# Substitutions in a minibinder against a DUF4362 domain-containing protein

The target was a DUF4362 domain-containing protein from Bacillaceae, possibly a single domain of it. The binding site comprised several strands, part of a helix and nearby loops.

Target sequence: MHEDIKNLNKFYAFVDHFEQGEKDKIRIVSYTTEGAPMLHDLEFDGTAIHSTYDSTRDGFGPGSIEEDSCDEISVVNAVTRTEYILEGCSNQEDKELIMLVVEE

Starting minibinder, 71 residues: MSEDFREMYEENRERFERIYDANGGDFELVKPAFEAFVYGYNAKSWFDIIDIDELEDFIREAYEDIKAERQ

Folding the sequences together gives this model.
């Protein structure tokens, strides 16, 4: 079973750099059950986190590119998982922007 | 190019060459096609975290390497 996250250390480095005020840029690729890559780009420019979600490579939907600018990363710790959530996002006031869920 | 990208490239050189040739060596067409190969190669996990700069460096280096052979 491969439900793991490849290169998780790069994600943790991004969070650490954000907390230290250091610029960083990563791409989180998630795969549909059909294997299509969904791209979530996160760039901290020293002031804000620019989030771009690109679903245009999925053959089963219309696809879109959704952009936002967010102020903070919220870390929600539970017994079996940790959720990393973008907050203070200009375009998504009623919606959580989940970056990644890390399960134990 | 990182060690992981280099290993993938060397193991799959003929596929990268076919992609290059099928797109006429046009970087604007080859770049997204090389990207698609990388994503497919890594699709054994539900998630992958990619350093965008490393990916871009790999794509440029692989492109130039094949281009030089086609000279």
């Amino acid at each position: 079973m491969h439900e793991d996250i490849k290169n998780l250390n790069k994600f943790y480095a991004f969070v650490d750099h954000f907390e230290q005020g250091e610029k960083d840029k990563i791409r989180i690729v998630s795969y549909t059950t059909e294997g299509a890559p969904m791209l979530h780009d996160l760039e901290f420019d020293g002031t804000a986190i620019h989030s771009t979600y690109d679903s245009t490579r999925d053959g089963f939907g219309p696809g879109s590119i959704e952009e936002d600018s967010c102020d903070e990363i919220s870390v929600v710790n539970a017994v079996t998982r940790t959720e990393y959530i973008l907050e203070g996002c200009s375009n998504q006031e009623d919606k959580e922007l989940i970056m990644l869920v890390v399960e134990e | 190019m990182s060690e992981d990208f280099r290993e993938m490239y060397e193991e799959n050189r003929e596929r990268f060459e076919r992609i290059y040739d099928a797109n006429g060596g046009d970087f604007e067409l080859v770049k997204p096609a090389f990207e698609a190969f990388v994503y497919g190669y890594n699709a054994k996990s539900w998630f992958d975290i990619i350093d965008i700069d490393e990916l871009e460096d790999f794509i440029r280096e692989a492109y130039e390497d094949i281009k030089a052979e086609r000279q």

All structures and changes in binding described here came from computation, and none was measured in the laboratory.

In the starting design, binder residues 48–50 formed a strand whose backbone hydrogen-bonded to target Lys6, Arg27 and Val29. The preceding loop and the binder's second and third helices supplied further contacts. Each variant was made from, and compared with, the best design so far, called the reference.

1. Introducing E54W gave no appreciable shift in predicted binding. Binder Glu54, in the third helix, had formed a salt bridge with target Lys10, which tryptophan only grazed. Binder Asp4 paired with that lysine instead, perhaps compensating. The reference was unchanged.

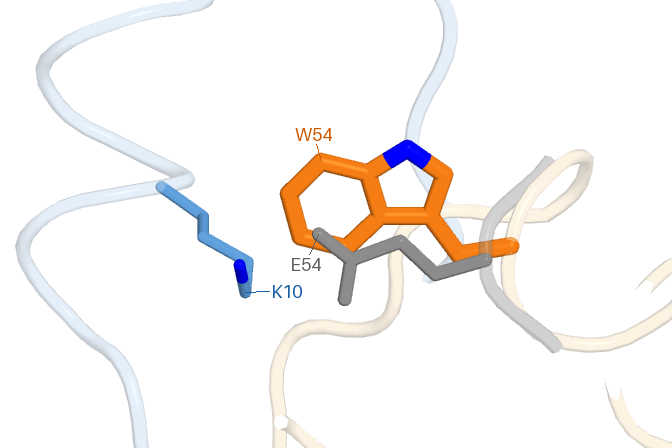
E54W beside target Lys10, with the old side chain gray, the new one orange and the target blue. These views use one predicted model apiece and draw its polar contacts as dashes; only those that persist from model to model count as bonds in the text.

2. I49Q+D53E was predicted to be strongly unfavorable for binding. Binder Ile49 had rested among target Ile5, Phe11, Ile26 and Ile28, while binder Asp53 paired with target Lys25. The variant could not be placed reliably. A polar amide probably suited that hydrophobic cluster poorly, although the substitutions were not tested separately.

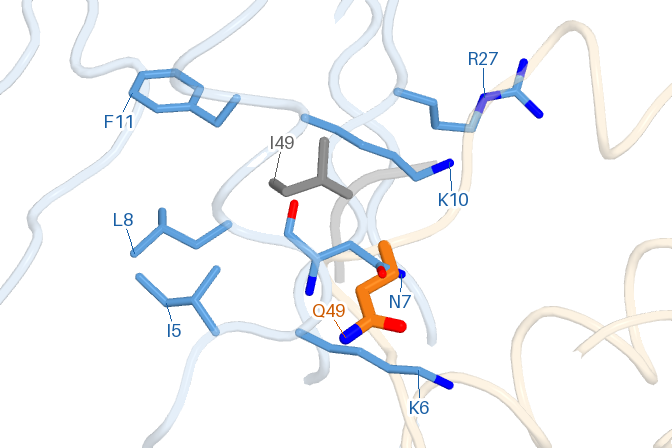
I49Q overlaid on the reference pose, near target Ile5, Lys10 and Phe11.

3. S45V+F47L+I49W: a much worse predicted binder. In the binder's loop, Ser45 had made little contact, whereas Phe47 lay against target Ile5, Ser30 and Leu100. No dependable complex emerged. Leucine may have underfilled the phenylalanine's space, or tryptophan overcrowded the isoleucine's.

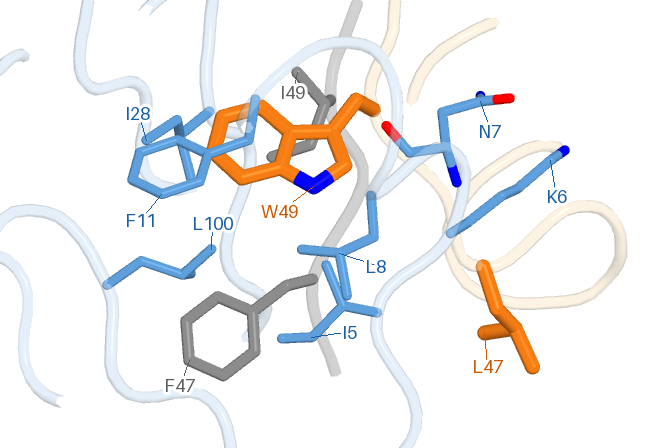
I49W and F47L overlaid on the reference pose, near target Ile5, Phe11, Ile28 and Leu100.

4. Modelled binding after F47P+I52Y+E54M deteriorated, and the binder's placement became uncertain. Proline removed the aromatic ring at binder position 47 and may have distorted the loop. Tyrosine replaced Ile52, which had reached from the third helix to target Lys25, Ile26, Arg27 and Asp41. No single substitution could be blamed.

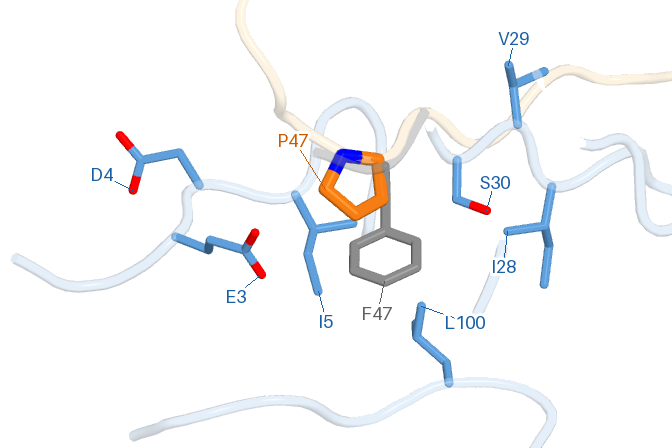
F47P near target Ile5, Ser30 and Leu100.

5. Introducing W46V+F47N+I49S brought a large decline in predicted binding and no trustworthy pose. Binder Trp46, in the loop, had touched target His2, Glu3 and Thr33. All the new side chains were smaller, and those at 47 and 49 were polar, so lost hydrophobic packing was a plausible cause.

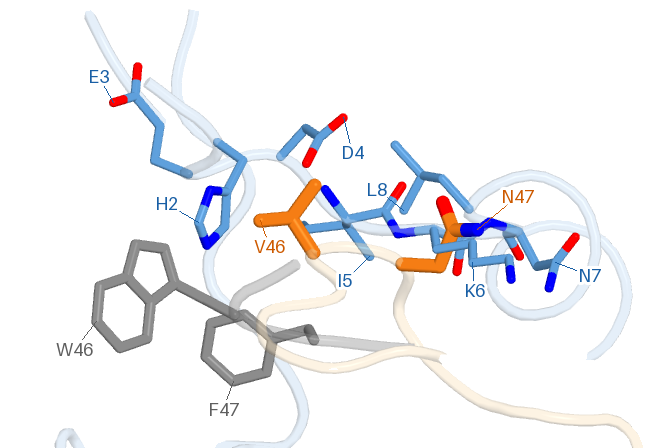
W46V and F47N overlaid on the reference pose, near target His2, Glu3 and Ile5.

6. I52V was about neutral for computed binding and was not retained. The shorter valine still met target Lys25 and Arg27 but no longer reached Ile26 or Asp41, and binder Glu35 lost its salt bridge to target Arg27. Position 52 apparently tolerated a smaller branched, nonpolar residue.

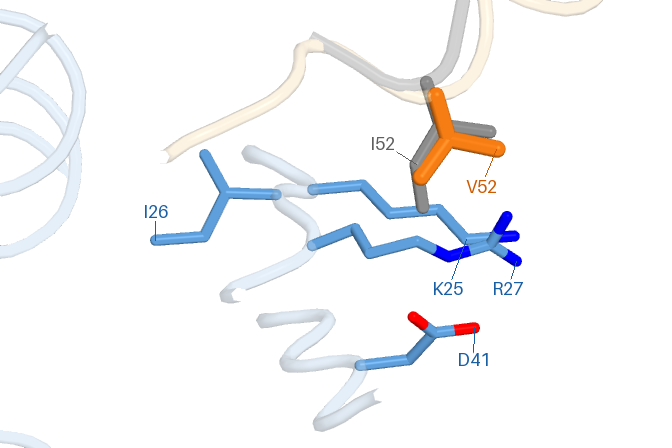
I52V among target Lys25, Ile26, Arg27 and Asp41.

7. E35Q+I49V: a worse predicted binder, with no well-defined pose. Binder Glu35, in the second helix, had formed salt bridges with target Arg27 and Arg57. Glutamine removed its charge, while valine shortened the side chain facing the hydrophobic cluster. Either could have contributed.

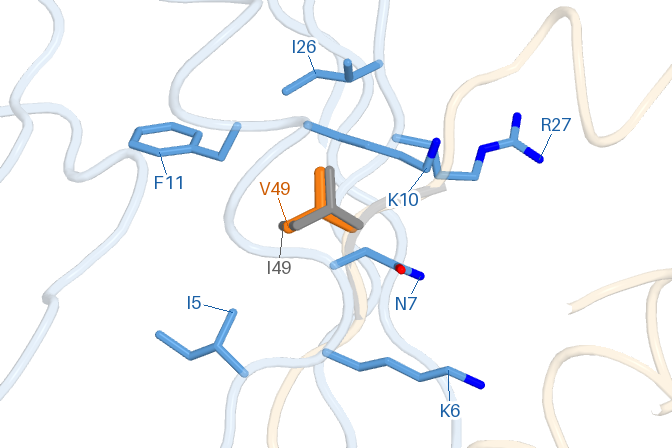
I49V near target Ile5, Phe11 and Ile26.

8. Predicted binding after E35F deteriorated sharply, leaving the complex unresolved. A bulky nonpolar ring had replaced the carboxylate beside target Arg27 and Arg57. Poor accommodation of that ring may have mattered as much as the missing charge, or more.

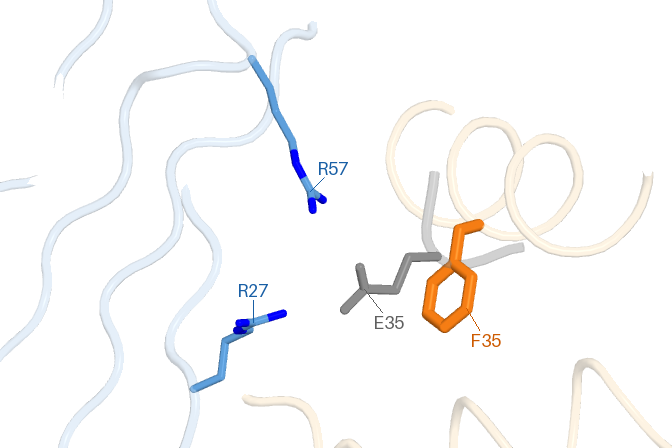
E35F beside target Arg27 and Arg57.

9. Introducing W46K improved predicted binding, and this variant became the reference. Lysine gave up the tryptophan's contacts with target His2, Glu3 and Thr33 but kept the backbone hydrogen bond to Tyr31. It also lay against target Asp4 and bonded to it backbone to backbone. A flexible, positive side chain plausibly suited this acidic loop, although no salt bridge appeared.

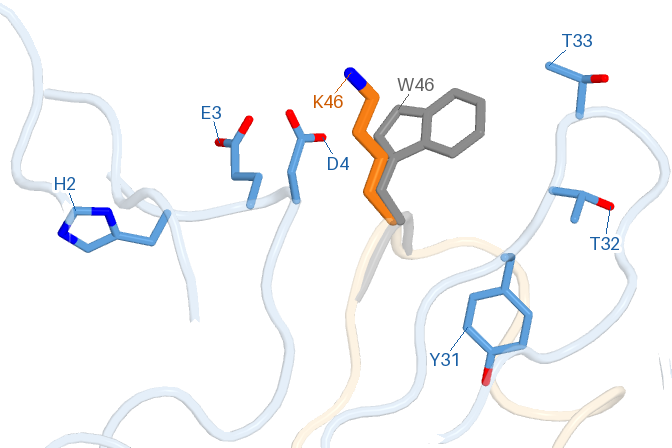
W46K near target His2, Glu3, Asp4, Tyr31 and Thr33.

10. Y39A was favorable for modelled binding and was carried forward. Binder Tyr39, in the second helix, had hydrogen-bonded to target Arg27 and covered Val29, Pro37 and Leu39. Alanine retained only the Pro37 contact and a backbone hydrogen bond to target Tyr31. Binder Asp48 and Ile50 gained packing against target Tyr31 and Arg27, respectively, but binder Glu35 lost its salt bridges. The contacts did not readily explain the gain.

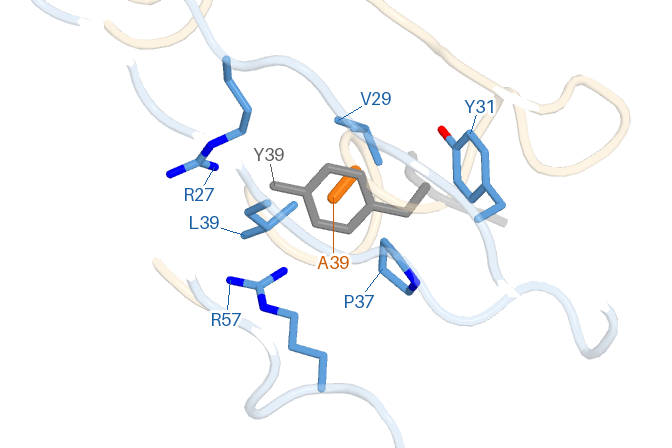
Y39A near target Arg27, Val29, Pro37 and Leu39.

11. I52E: a much worse predicted binder. Glutamate preserved the packing against target Lys25, Ile26 and Arg27, and even added a salt bridge to Arg27, but it lay close to target Asp41. Repulsion, along with the cost of partly burying a charge, probably outweighed the new pairing.

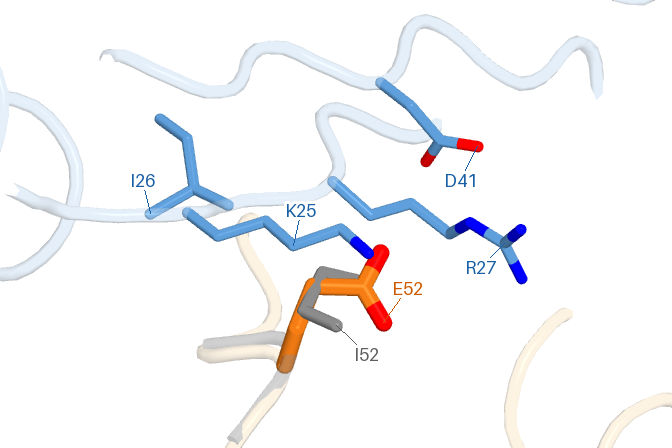
I52E among target Lys25, Ile26, Arg27 and Asp41.

12. Computed binding after D4E+D48Y improved, and both substitutions entered the reference. In the binder's first helix, Glu4 hydrogen-bonded to target Asn7, which the shorter aspartate had scarcely reached. In the strand, Tyr48 gave up Asp48's hydrogen bond to that asparagine but added target Val29 to its packing against Lys6 and Tyr31. The longer reach, the broader nonpolar surface or both may have helped.

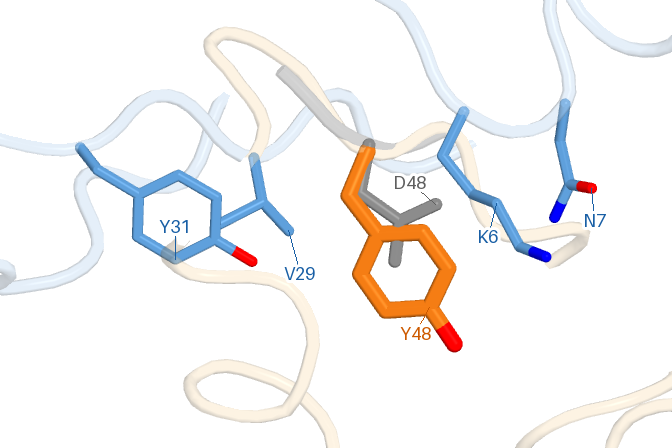
D48Y near target Lys6, Asn7, Val29 and Tyr31.

13. Introducing F47R+Y48Q caused a steep decline in predicted binding, with no credible bound arrangement. The binder lost adjacent aromatic rings that had together covered target Ile5, Lys6, Val29, Tyr31 and Leu100. A charged arginine beside Ile5 and Leu100 was a likely liability, though its effect was not isolated.

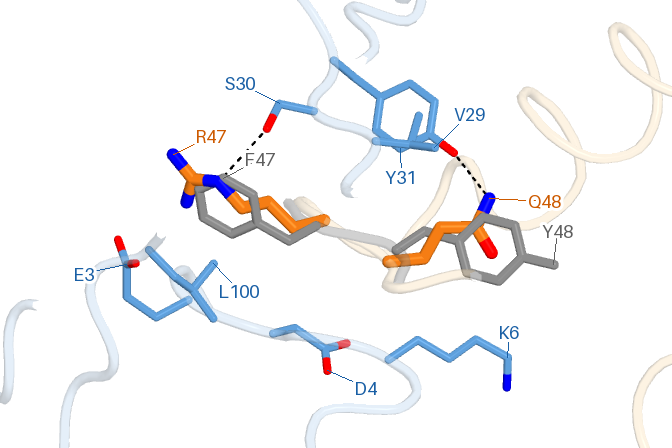
F47R and Y48Q near target Lys6, Val29, Tyr31 and Leu100.

14. N42D+I52E was strongly unfavorable for predicted binding. Binder Asn42, in the second helix, had only brushed target Lys6 and Tyr31, and aspartate engaged them more closely. Binder Glu52 again approached target Asp41, now without a salt bridge to Arg27. Given variant 11, I52E was probably sufficient to explain the loss.

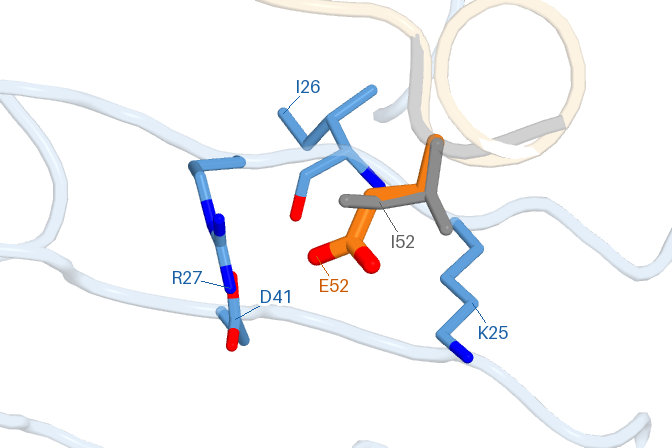
I52E beside target Lys25, Ile26, Arg27 and Asp41.

15. A36M+A39Y+S45K: a better predicted binder, and the new reference. Met36 reached from the second helix to target Pro37 and Arg57, where alanine had made almost no contact. The restored Tyr39 regained target Arg27, Val29 and Leu39. Unlike the loosely engaged serine, Lys45 hydrogen-bonded to the backbone of target Glu3 and lay against Asp4 and Lys6. Binder Glu4 and Glu35 also gained salt bridges to target Lys6 and Arg57, respectively. Wider coverage may explain the gain, but tyrosine could not be credited, since removing it had earlier helped.

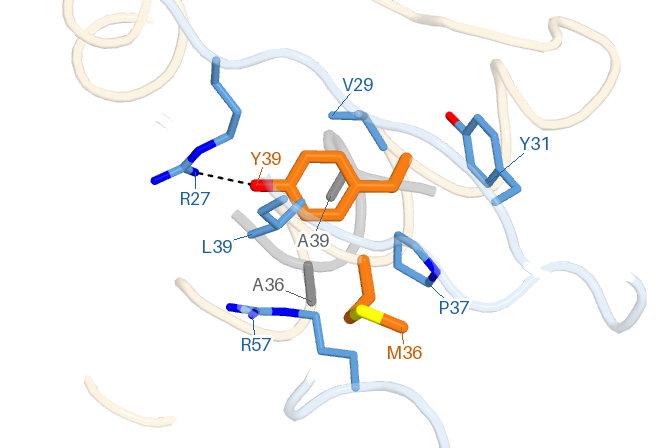
A39Y and A36M near target Arg27, Val29, Pro37 and Arg57.

16. Modelled binding after F47Y+Y48L+I52D deteriorated greatly. Binder Tyr47 and Leu48 kept their predecessors' contacts. Asp52 lost the isoleucine's packing, replaced binder Asp53 as the partner of target Lys25, and sat near target Asp41. As with I52E, an acid at this position was the likeliest cause, although the other substitutions could have contributed.

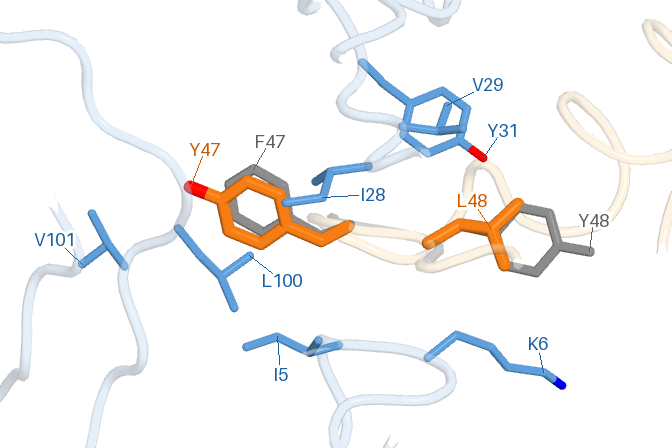
F47Y and Y48L near target Ile5, Lys6, Val29 and Leu100.

The best design was variant 15, which carried D4E+A36M+S45K+W46K+D48Y relative to the start and was predicted to bind far better, with a confidently modelled interface.

Final sequence: MSEEFREMYEENRERFERIYDANGGDFELVKPAFEMFVYGYNAKKKFYIIDIDELEDFIREAYEDIKAERQ

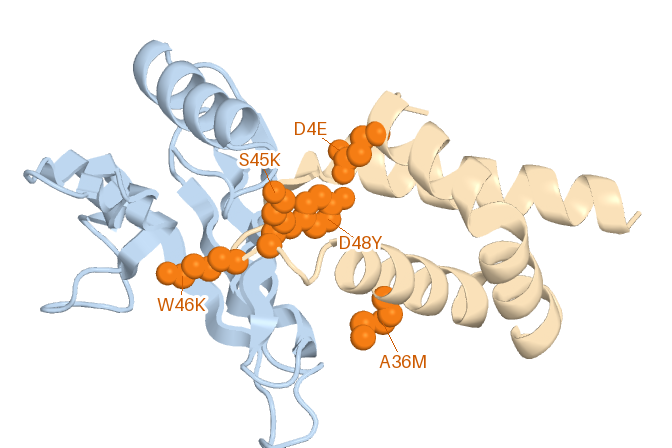
The final complex, with the target pale blue, the binder pale orange and side chains that differ from the start as orange spheres.

Overall, the predictions favored a binder whose residues 46–50 paired with the target's backbone, with Phe47 against target Ile5 and Leu100, and Ile49 against target Phe11, Ile26 and Ile28. They favored isoleucine or valine at binder position 52 and lysine over tryptophan at 46. Binder Glu4, Met36, Lys45 and Tyr48 were supported only in combinations. Glu35 was best retained, although its salt bridges were dispensable, whereas position 39 accepted alanine or tyrosine and position 54 tolerated tryptophan. The predictions argued against an acid at 52, next to target Asp41, and against phenylalanine at 35. Every variant that replaced Phe47 or Ile49 was also predicted to bind worse, though each carried other substitutions as well.